# An antibody Fv against a Robinsoniella DNA ligase

The target is DNA ligase (ATP) from Robinsoniella, possibly just one domain of it.

Target sequence: MANEEYIVTGYIYKVRNIYSLVLGRYRNGRLLYKGHITLGVSAGVIKTLVPTGRNPFSILPKGNENAIWVAHQVCTVEYIPNTKGAMRQPVFKGMRLDVYPEEVEE

Starting heavy (HC) and light (LC) chains, each numbered sequentially: VH: EVKLVESGGGLGQPGGSLRLSCATSGFELGNYIMNWARQPPGKALEWLGFIRSEEYDSTTEYSASVKGRFTISRDNSQGILYLQMNTLRAEDSATYYCARQRGRGLAYWGQGTSVTVSS VL: DVLMTQTPLSLPVSLGDQASISCRFSQSLLRSNGYITVEWYLQKSGQSPKLLIYKTSNRASGVPDRFSGSGSGTDFTLKISRVEAEDLGVYYCFQKLKNSATFGGGTKLEIK

None of these binders has been made or tested, so all structures and binding effects are predictions.

## CDR-H1 and the other binding loops

Is predicted binding enhanced by HC I33V with LC I36R? No, it is greatly diminished. At the start, HC Ile33 rests against target Tyr100, Glu102 and Glu103, and LC Ile36 against target Leu97 and Asp98. Valine shortens one hydrophobic side chain, and arginine makes the other long and charged. Either could spoil the fit, but the variant has no reliable pose to inspect. The starting design remains the parent sequence, the best so far, on which each trial builds.

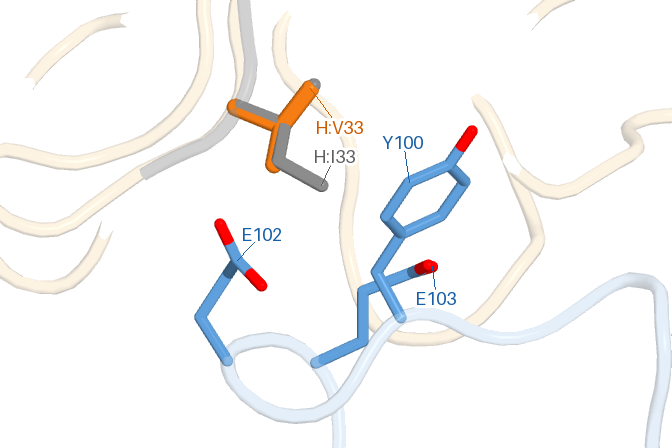
HC I33V, laid onto the earlier pose, by target Tyr100, Glu102 and Glu103, with the old side chain gray, the new one orange and target residues blue. Each close-up shows one of several predicted models, with close polar atoms joined by dashes; the discussion ignores those that don't recur across predictions.

Do HC G105A and LC N99D compromise predicted binding? No, they are an improvement, and both carry forward. LC Asn99 only grazes target Tyr100, whereas aspartate, a good acceptor for a tyrosine hydroxyl, hydrogen-bonds to it. HC position 105 has no lasting contact either way. The pose also shifts: HC Tyr32 gains target Asn28 and Gly29, while HC Ile33 leaves target Tyr100 and LC Tyr35 loses its bond to target Thr76. The gain may therefore reflect the whole rearrangement.

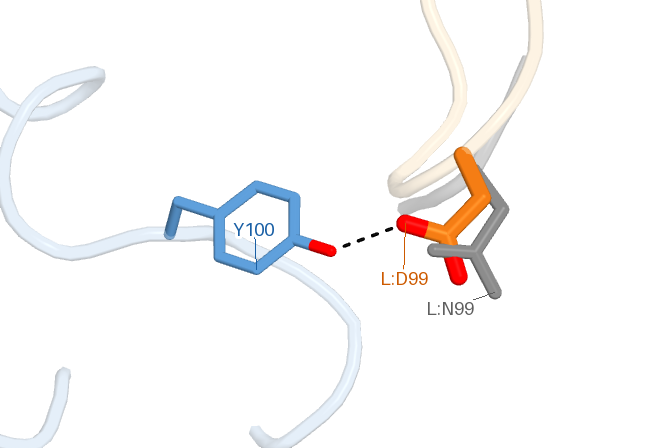
LC N99D by target Tyr100, with the old binder laid onto the new pose.

Would you expect HC Y32F with HC R102K to make a better or a worse binder? A better one, by prediction, and both are kept. HC Phe32 still lies against target Asn28 and Gly29, but lacks the hydroxyl that bonded to the Asn28 backbone. HC Lys102 still touches target Glu105, without arginine's salt bridge. The contacts do not explain the gain, though it suggests that neither polar link is essential.

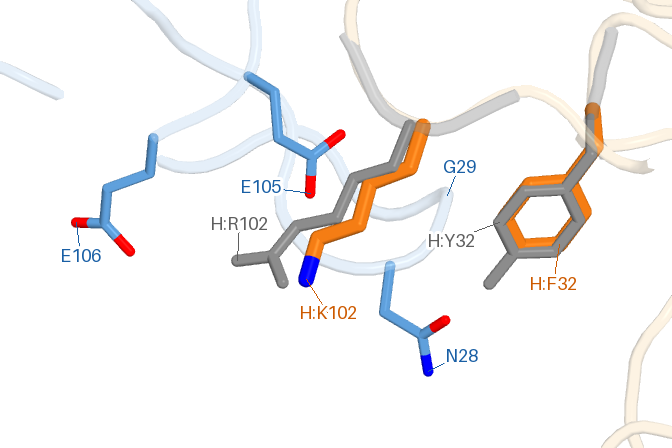
HC Y32F and R102K with target Asn28, Gly29, Glu105 and Glu106.

## CDR-H2 and CDR-H3 at the target's acidic end

Tell me, do HC S53T, G103L and R104Q with LC D99V leave predicted binding better or worse? Much worse. HC Ser53 hydrogen-bonds to target Glu102 through both side chain and backbone, while threonine merely touches it. HC Gln104 reduces arginine's salt bridge with target Glu5 to a hydrogen bond and loses target Val99. LC Val99 gives up the bond to target Tyr100. HC Leu103 adds a backbone bond to target Glu105, but the weakened polar network probably outweighs it.

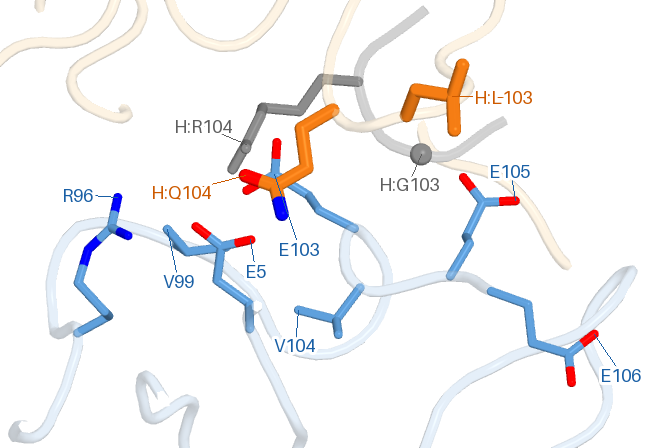
HC R104Q and G103L with target Glu5, Arg96, Val99, Glu103, Val104, Glu105 and Glu106.

Do HC S53D and G103F sacrifice predicted binding strength? Yes, a great deal, and no dependable pose emerges. Aspartate would put a negative charge where HC Ser53 bonds to target Glu102, itself negative. Phenylalanine adds a large ring where HC Gly103 only skirts target Glu103 and Glu105. Repulsion and crowding are both plausible, and this trial cannot separate them.

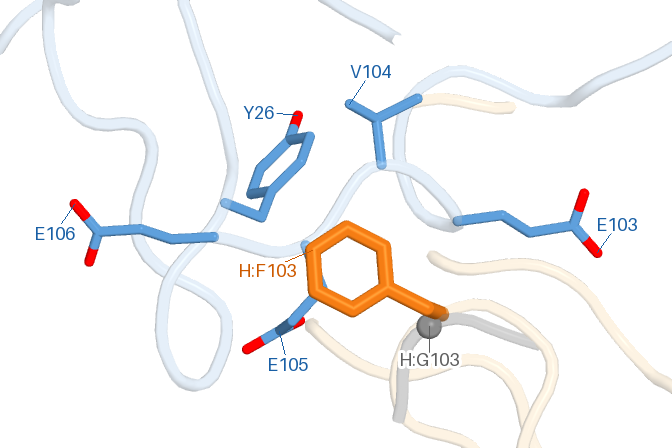
HC G103F, laid onto the earlier pose, near target Tyr26, Glu103, Val104, Glu105 and Glu106.

Is predicted binding enhanced by HC F32L with HC R52Y? No, it falls sharply. HC Leu32 does not hold the phenylalanine ring's contacts with target Asn28 and Gly29. HC Tyr52 still meets target Tyr100, but being neutral cannot replace arginine's salt bridge to target Glu102. The losses spread: HC Phe50 leaves target Tyr100, and HC Tyr56 loses its hydrogen bonds to target Tyr26 and His72.

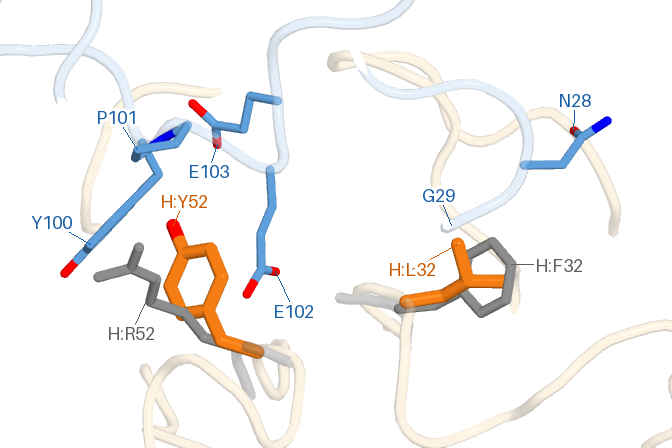
HC R52Y and F32L with target Asn28, Gly29, Tyr100, Pro101, Glu102 and Glu103.

Do HC E55T and G103S compromise predicted binding relative to the parent sequence? Yes, severely. HC Thr55 loses glutamate's hydrogen bond to target Tyr26, while HC Ser103 gains bonds to target Glu105 and the Glu103 backbone. Elsewhere, the salt bridge from HC Arg52 to target Glu102 disappears, as do the contacts of HC Phe50 with target Tyr100 and HC Phe32 with target Gly29. New local bonds seem to count for little when these are disturbed.

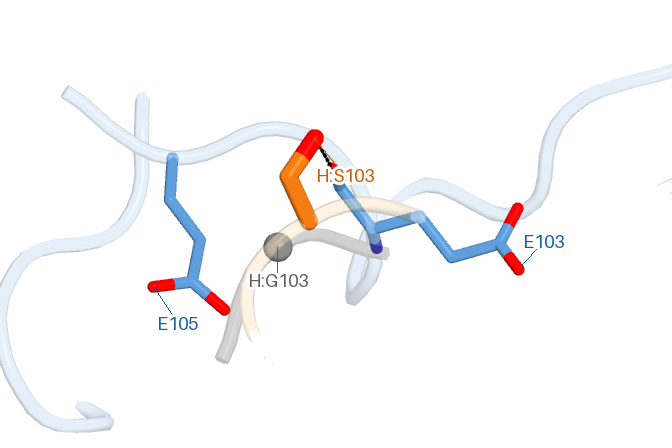
HC G103S beside target Glu103 and Glu105.

## The loops around target Tyr26 and Tyr100

Do HC I33L and E55A with LC K98T and D99N make a better or a worse binder? A far worse one, in the model. HC Leu33 keeps contact with target Glu102 and Glu103, while HC Ala55 drops the bond to target Tyr26. LC Thr98 adds bonds to the target backbone at Asp98 and Val99, but LC Asn99 lets go of target Tyr100. Again HC Phe50 loses its contact and HC Arg52 its salt bridge, which may matter more than the local exchanges.

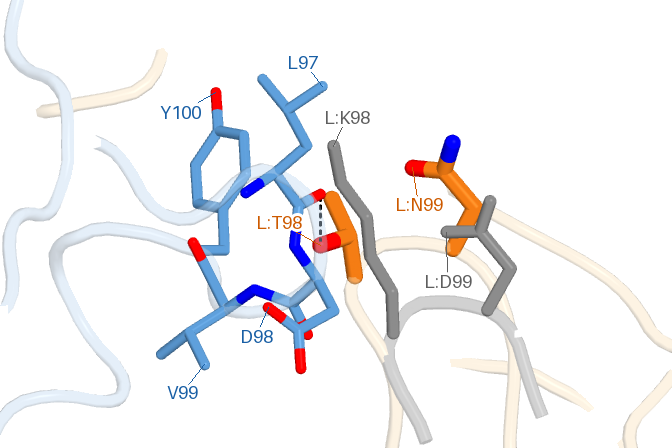
LC K98T and D99N with target Leu97, Asp98, Val99 and Tyr100.

Tell me whether HC R52K with HC Y56H leaves predicted binding better or worse. Worse, by a wide margin. HC Lys52 keeps the positive charge and touches target Tyr100 and Glu102, yet forms no salt bridge, perhaps lacking arginine's reach and broad tip. HC Tyr56 bonds to target Tyr26 and His72 and lies against target Pro101. The smaller histidine loses all three and engages only target Glu102. Even conservative mutations can remove specific contacts.

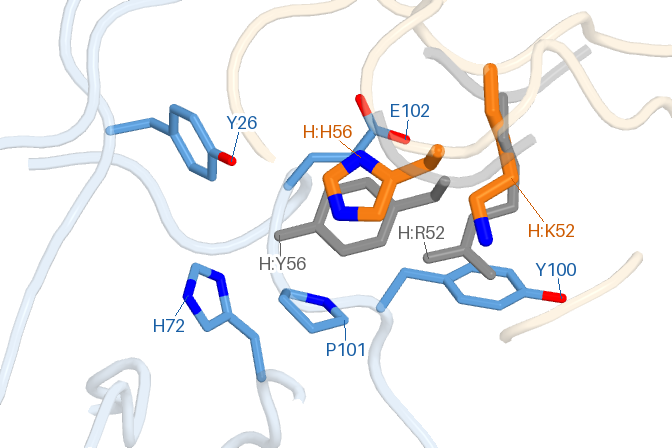
HC Y56H and R52K with target Tyr26, His72, Tyr100, Pro101 and Glu102.

Do HC K102R and LC Y35K sacrifice predicted strength? Yes, clearly, though less than in the previous trial. HC Arg102 recovers its salt bridge with target Glu105 and touches target Asn28. LC Lys35 swaps tyrosine's packing on target Asn3 for a bond to that residue's backbone. But HC Arg52 loses its salt bridge, HC Phe50 leaves target Tyr100, and HC Glu55 releases target Tyr26. The two salt bridges do not appear interchangeable.

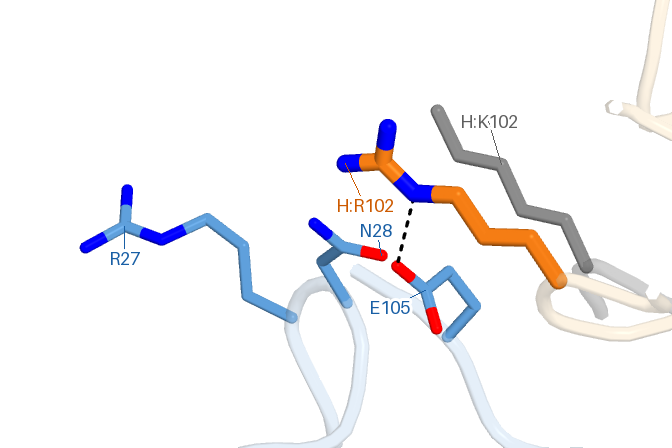
HC K102R near target Arg27, Asn28 and Glu105.

Is predicted binding enhanced by HC E55A and D57G with LC T37L and L97I? Yes, and all four enter the parent sequence. HC Ala55 gives up the bond to target Tyr26, but HC Tyr56 now packs against target Tyr26 and His72, perhaps using the freed room. LC Ile97 gains contact with target Asp98, and LC Lys98 forms a backbone-to-backbone bond with that residue, while LC Asp99 loses its bond to target Tyr100. HC position 57 and LC position 37 make no lasting contact before or after. Since E55A also appeared in a much weaker variant, the credit belongs to the combination.

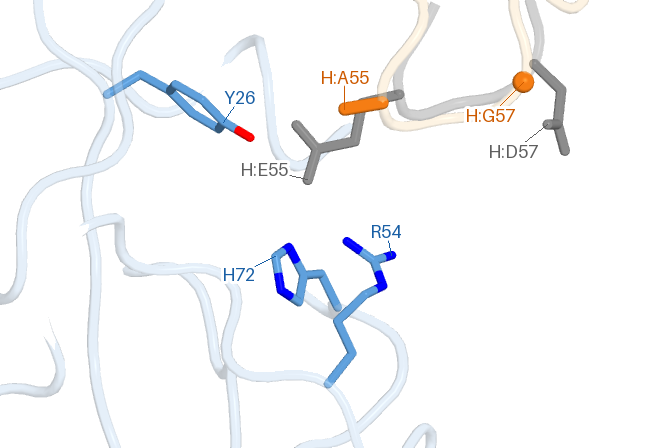
HC E55A and D57G with target Tyr26, Arg54 and His72.

## Heavy-chain side chains facing target Asn28, Tyr100 and Glu102

Do HC F32W, R52G and S53Y with LC K55R compromise predicted binding? Yes, heavily. Glycine removes the HC Arg52 side chain, and with it the packing on target Tyr100 and the salt bridge to target Glu102. HC Tyr53 reaches target Tyr26 and Gly29, but of serine's bonds to Glu102 keeps only the backbone one. HC Trp32 holds target Asn28 and loses Gly29. LC Arg55 no longer sits close to the like-charged target Arg25, a relief that seems too small to compensate.

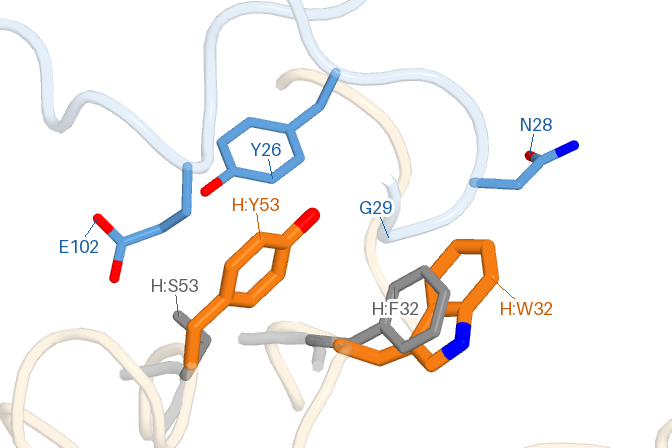
HC S53Y and F32W with target Tyr26, Asn28, Gly29 and Glu102.

How would you judge HC R52L with HC Y56W: a better binder or a worse one? A much worse one is predicted. HC Leu52 touches target Tyr100 and Glu102 but offers no charge to pair with the glutamate. HC Trp56 covers target His72, Pro101 and Glu102, yet loses target Tyr26 and both of tyrosine's hydrogen bonds. This patch apparently needs well-placed polar groups as well as packing.

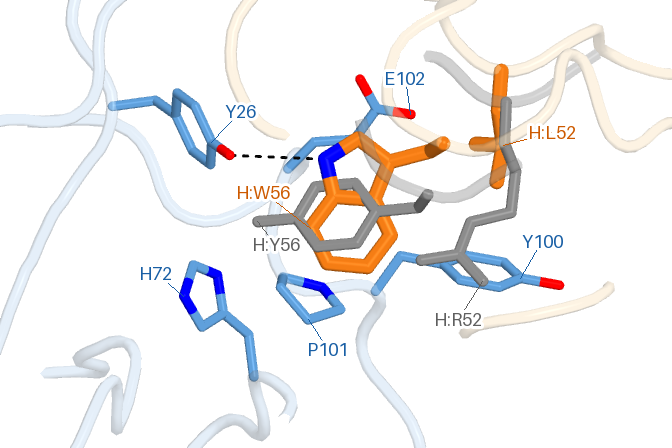
HC Y56W and R52L with target Tyr26, His72, Tyr100, Pro101 and Glu102.

Tell me whether HC F32V and R52F with LC Y35G and K96S leave predicted binding better or worse. Far worse, with no trustworthy pose. The mutations remove the rings that meet target Asn28 and Gly29 (HC Phe32) and target Arg96 (LC Tyr35). They also remove the charges paired with target Glu102 (HC Arg52) and Glu103 (LC Lys96). With so many supports gone together, none can be singled out.

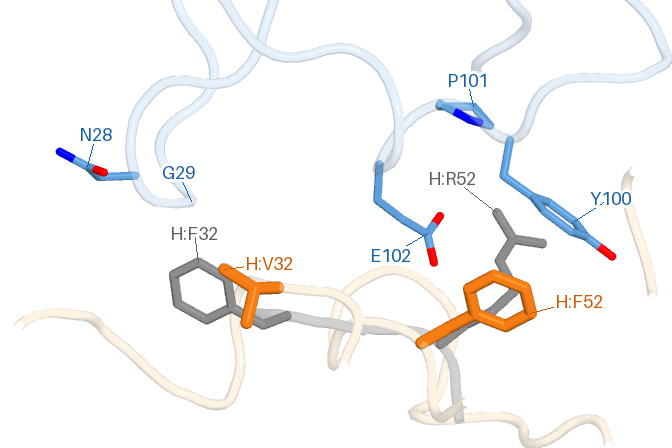
HC R52F and F32V with target Asn28, Gly29, Tyr100, Pro101 and Glu102.

Do HC F32W, R100N and K102T with LC G34S sacrifice predicted strength? Yes, substantially. HC Trp32 keeps target Asn28 and Gly29, HC Thr102 keeps target Glu105, and LC Ser34 gains contact with target Arg96. HC Asn100 loses only a glancing touch on target Asn28, while HC Tyr56 stops packing on target Tyr26 and His72. These modest changes hardly explain the drop. Removing two positive charges opposite an acidic surface may contribute.

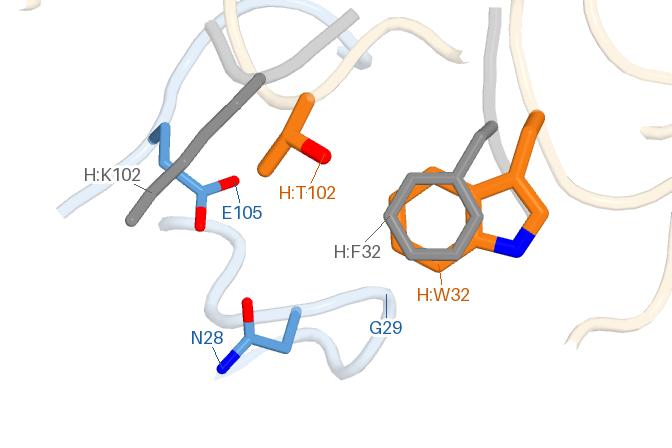
HC F32W and K102T with target Asn28, Gly29 and Glu105.

Is predicted binding enhanced by HC R52Y with HC G103D? No, it is sharply diminished, and the model finds no convincing pose. Tyrosine again removes the charge that pairs with target Glu102. Aspartate adds a negative charge where the HC Gly103 backbone now bonds to target Glu105. Both plausibly make the binder a poorer match for these glutamates.

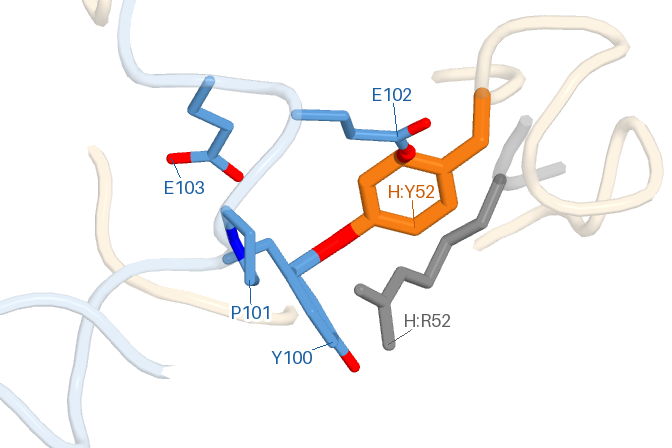
HC R52Y with target Tyr100, Pro101, Glu102 and Glu103.

Do HC F50L and R100Y compromise predicted binding? Yes, badly. HC Leu50 fails to keep phenylalanine's contact with target Tyr100. HC Tyr100 has no lasting contact, where arginine brushed target Asn28. HC Arg52 also loses its salt bridge, and HC Tyr56 its packing on target Tyr26 and bond to His72. The HC Phe50 ring may help position these neighbours, though the second mutation leaves that uncertain.

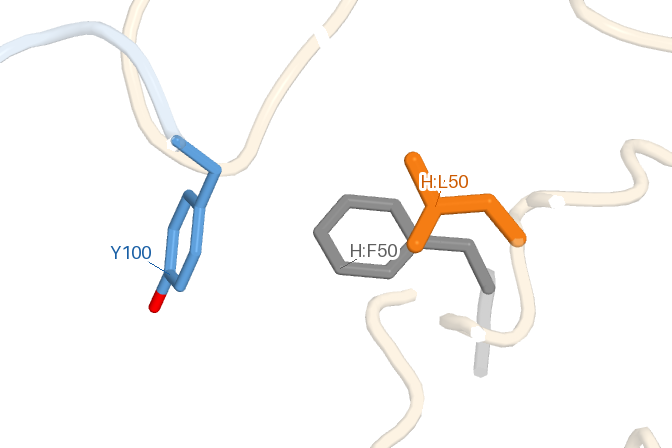
HC F50L beside target Tyr100.

## The whole interface

The best design carries HC Y32F, E55A, D57G, R102K and G105A with LC T37L, L97I and N99D. Its interface is confidently modelled, and it is predicted to bind far better than the start.

Final sequences: VH: EVKLVESGGGLGQPGGSLRLSCATSGFELGNFIMNWARQPPGKALEWLGFIRSEAYGSTTEYSASVKGRFTISRDNSQGILYLQMNTLRAEDSATYYCARQKGRALAYWGQGTSVTVSS VL: DVLMTQTPLSLPVSLGDQASISCRFSQSLLRSNGYILVEWYLQKSGQSPKLLIYKTSNRASGVPDRFSGSGSGTDFTLKISRVEAEDLGVYYCFQKIKDSATFGGGTKLEIK

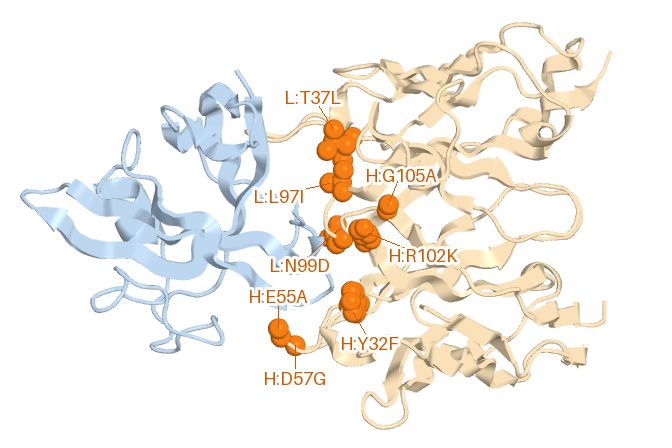
The final complex, with the target pale blue, the binder pale orange and side chains that differ from the start as orange spheres.

What does this target want? Every trial combines mutations, so the preferences are inferred. Above all, the predictions favor a CDR-H2 fitted to target Tyr100 and Glu102: an aromatic HC Phe50 against the tyrosine, HC Arg52 touching the tyrosine and pairing with the glutamate, and a small HC Ser53 hydrogen-bonding to the glutamate. HC Tyr56 supplies both a ring and hydrogen bonds to target Tyr26 and His72.

Around this core, they favor HC Phe32 on target Asn28 and Gly29, and a hydrophobic HC Ile33 against target Glu102 and Glu103. Positive side chains meet the other glutamates: HC Arg104 at target Glu5, LC Lys96 at Glu103 and HC Lys102 at Glu105. LC Ile97 and Lys98 hold the target's loop around Asp98.

The predictions argue against replacing HC Arg52, even with lysine, giving HC Gly103 a side chain, resizing the rings at HC positions 32, 50 and 56, or adding acids beside the target's glutamates. They favor keeping the central contacts intact over gaining new bonds at their expense.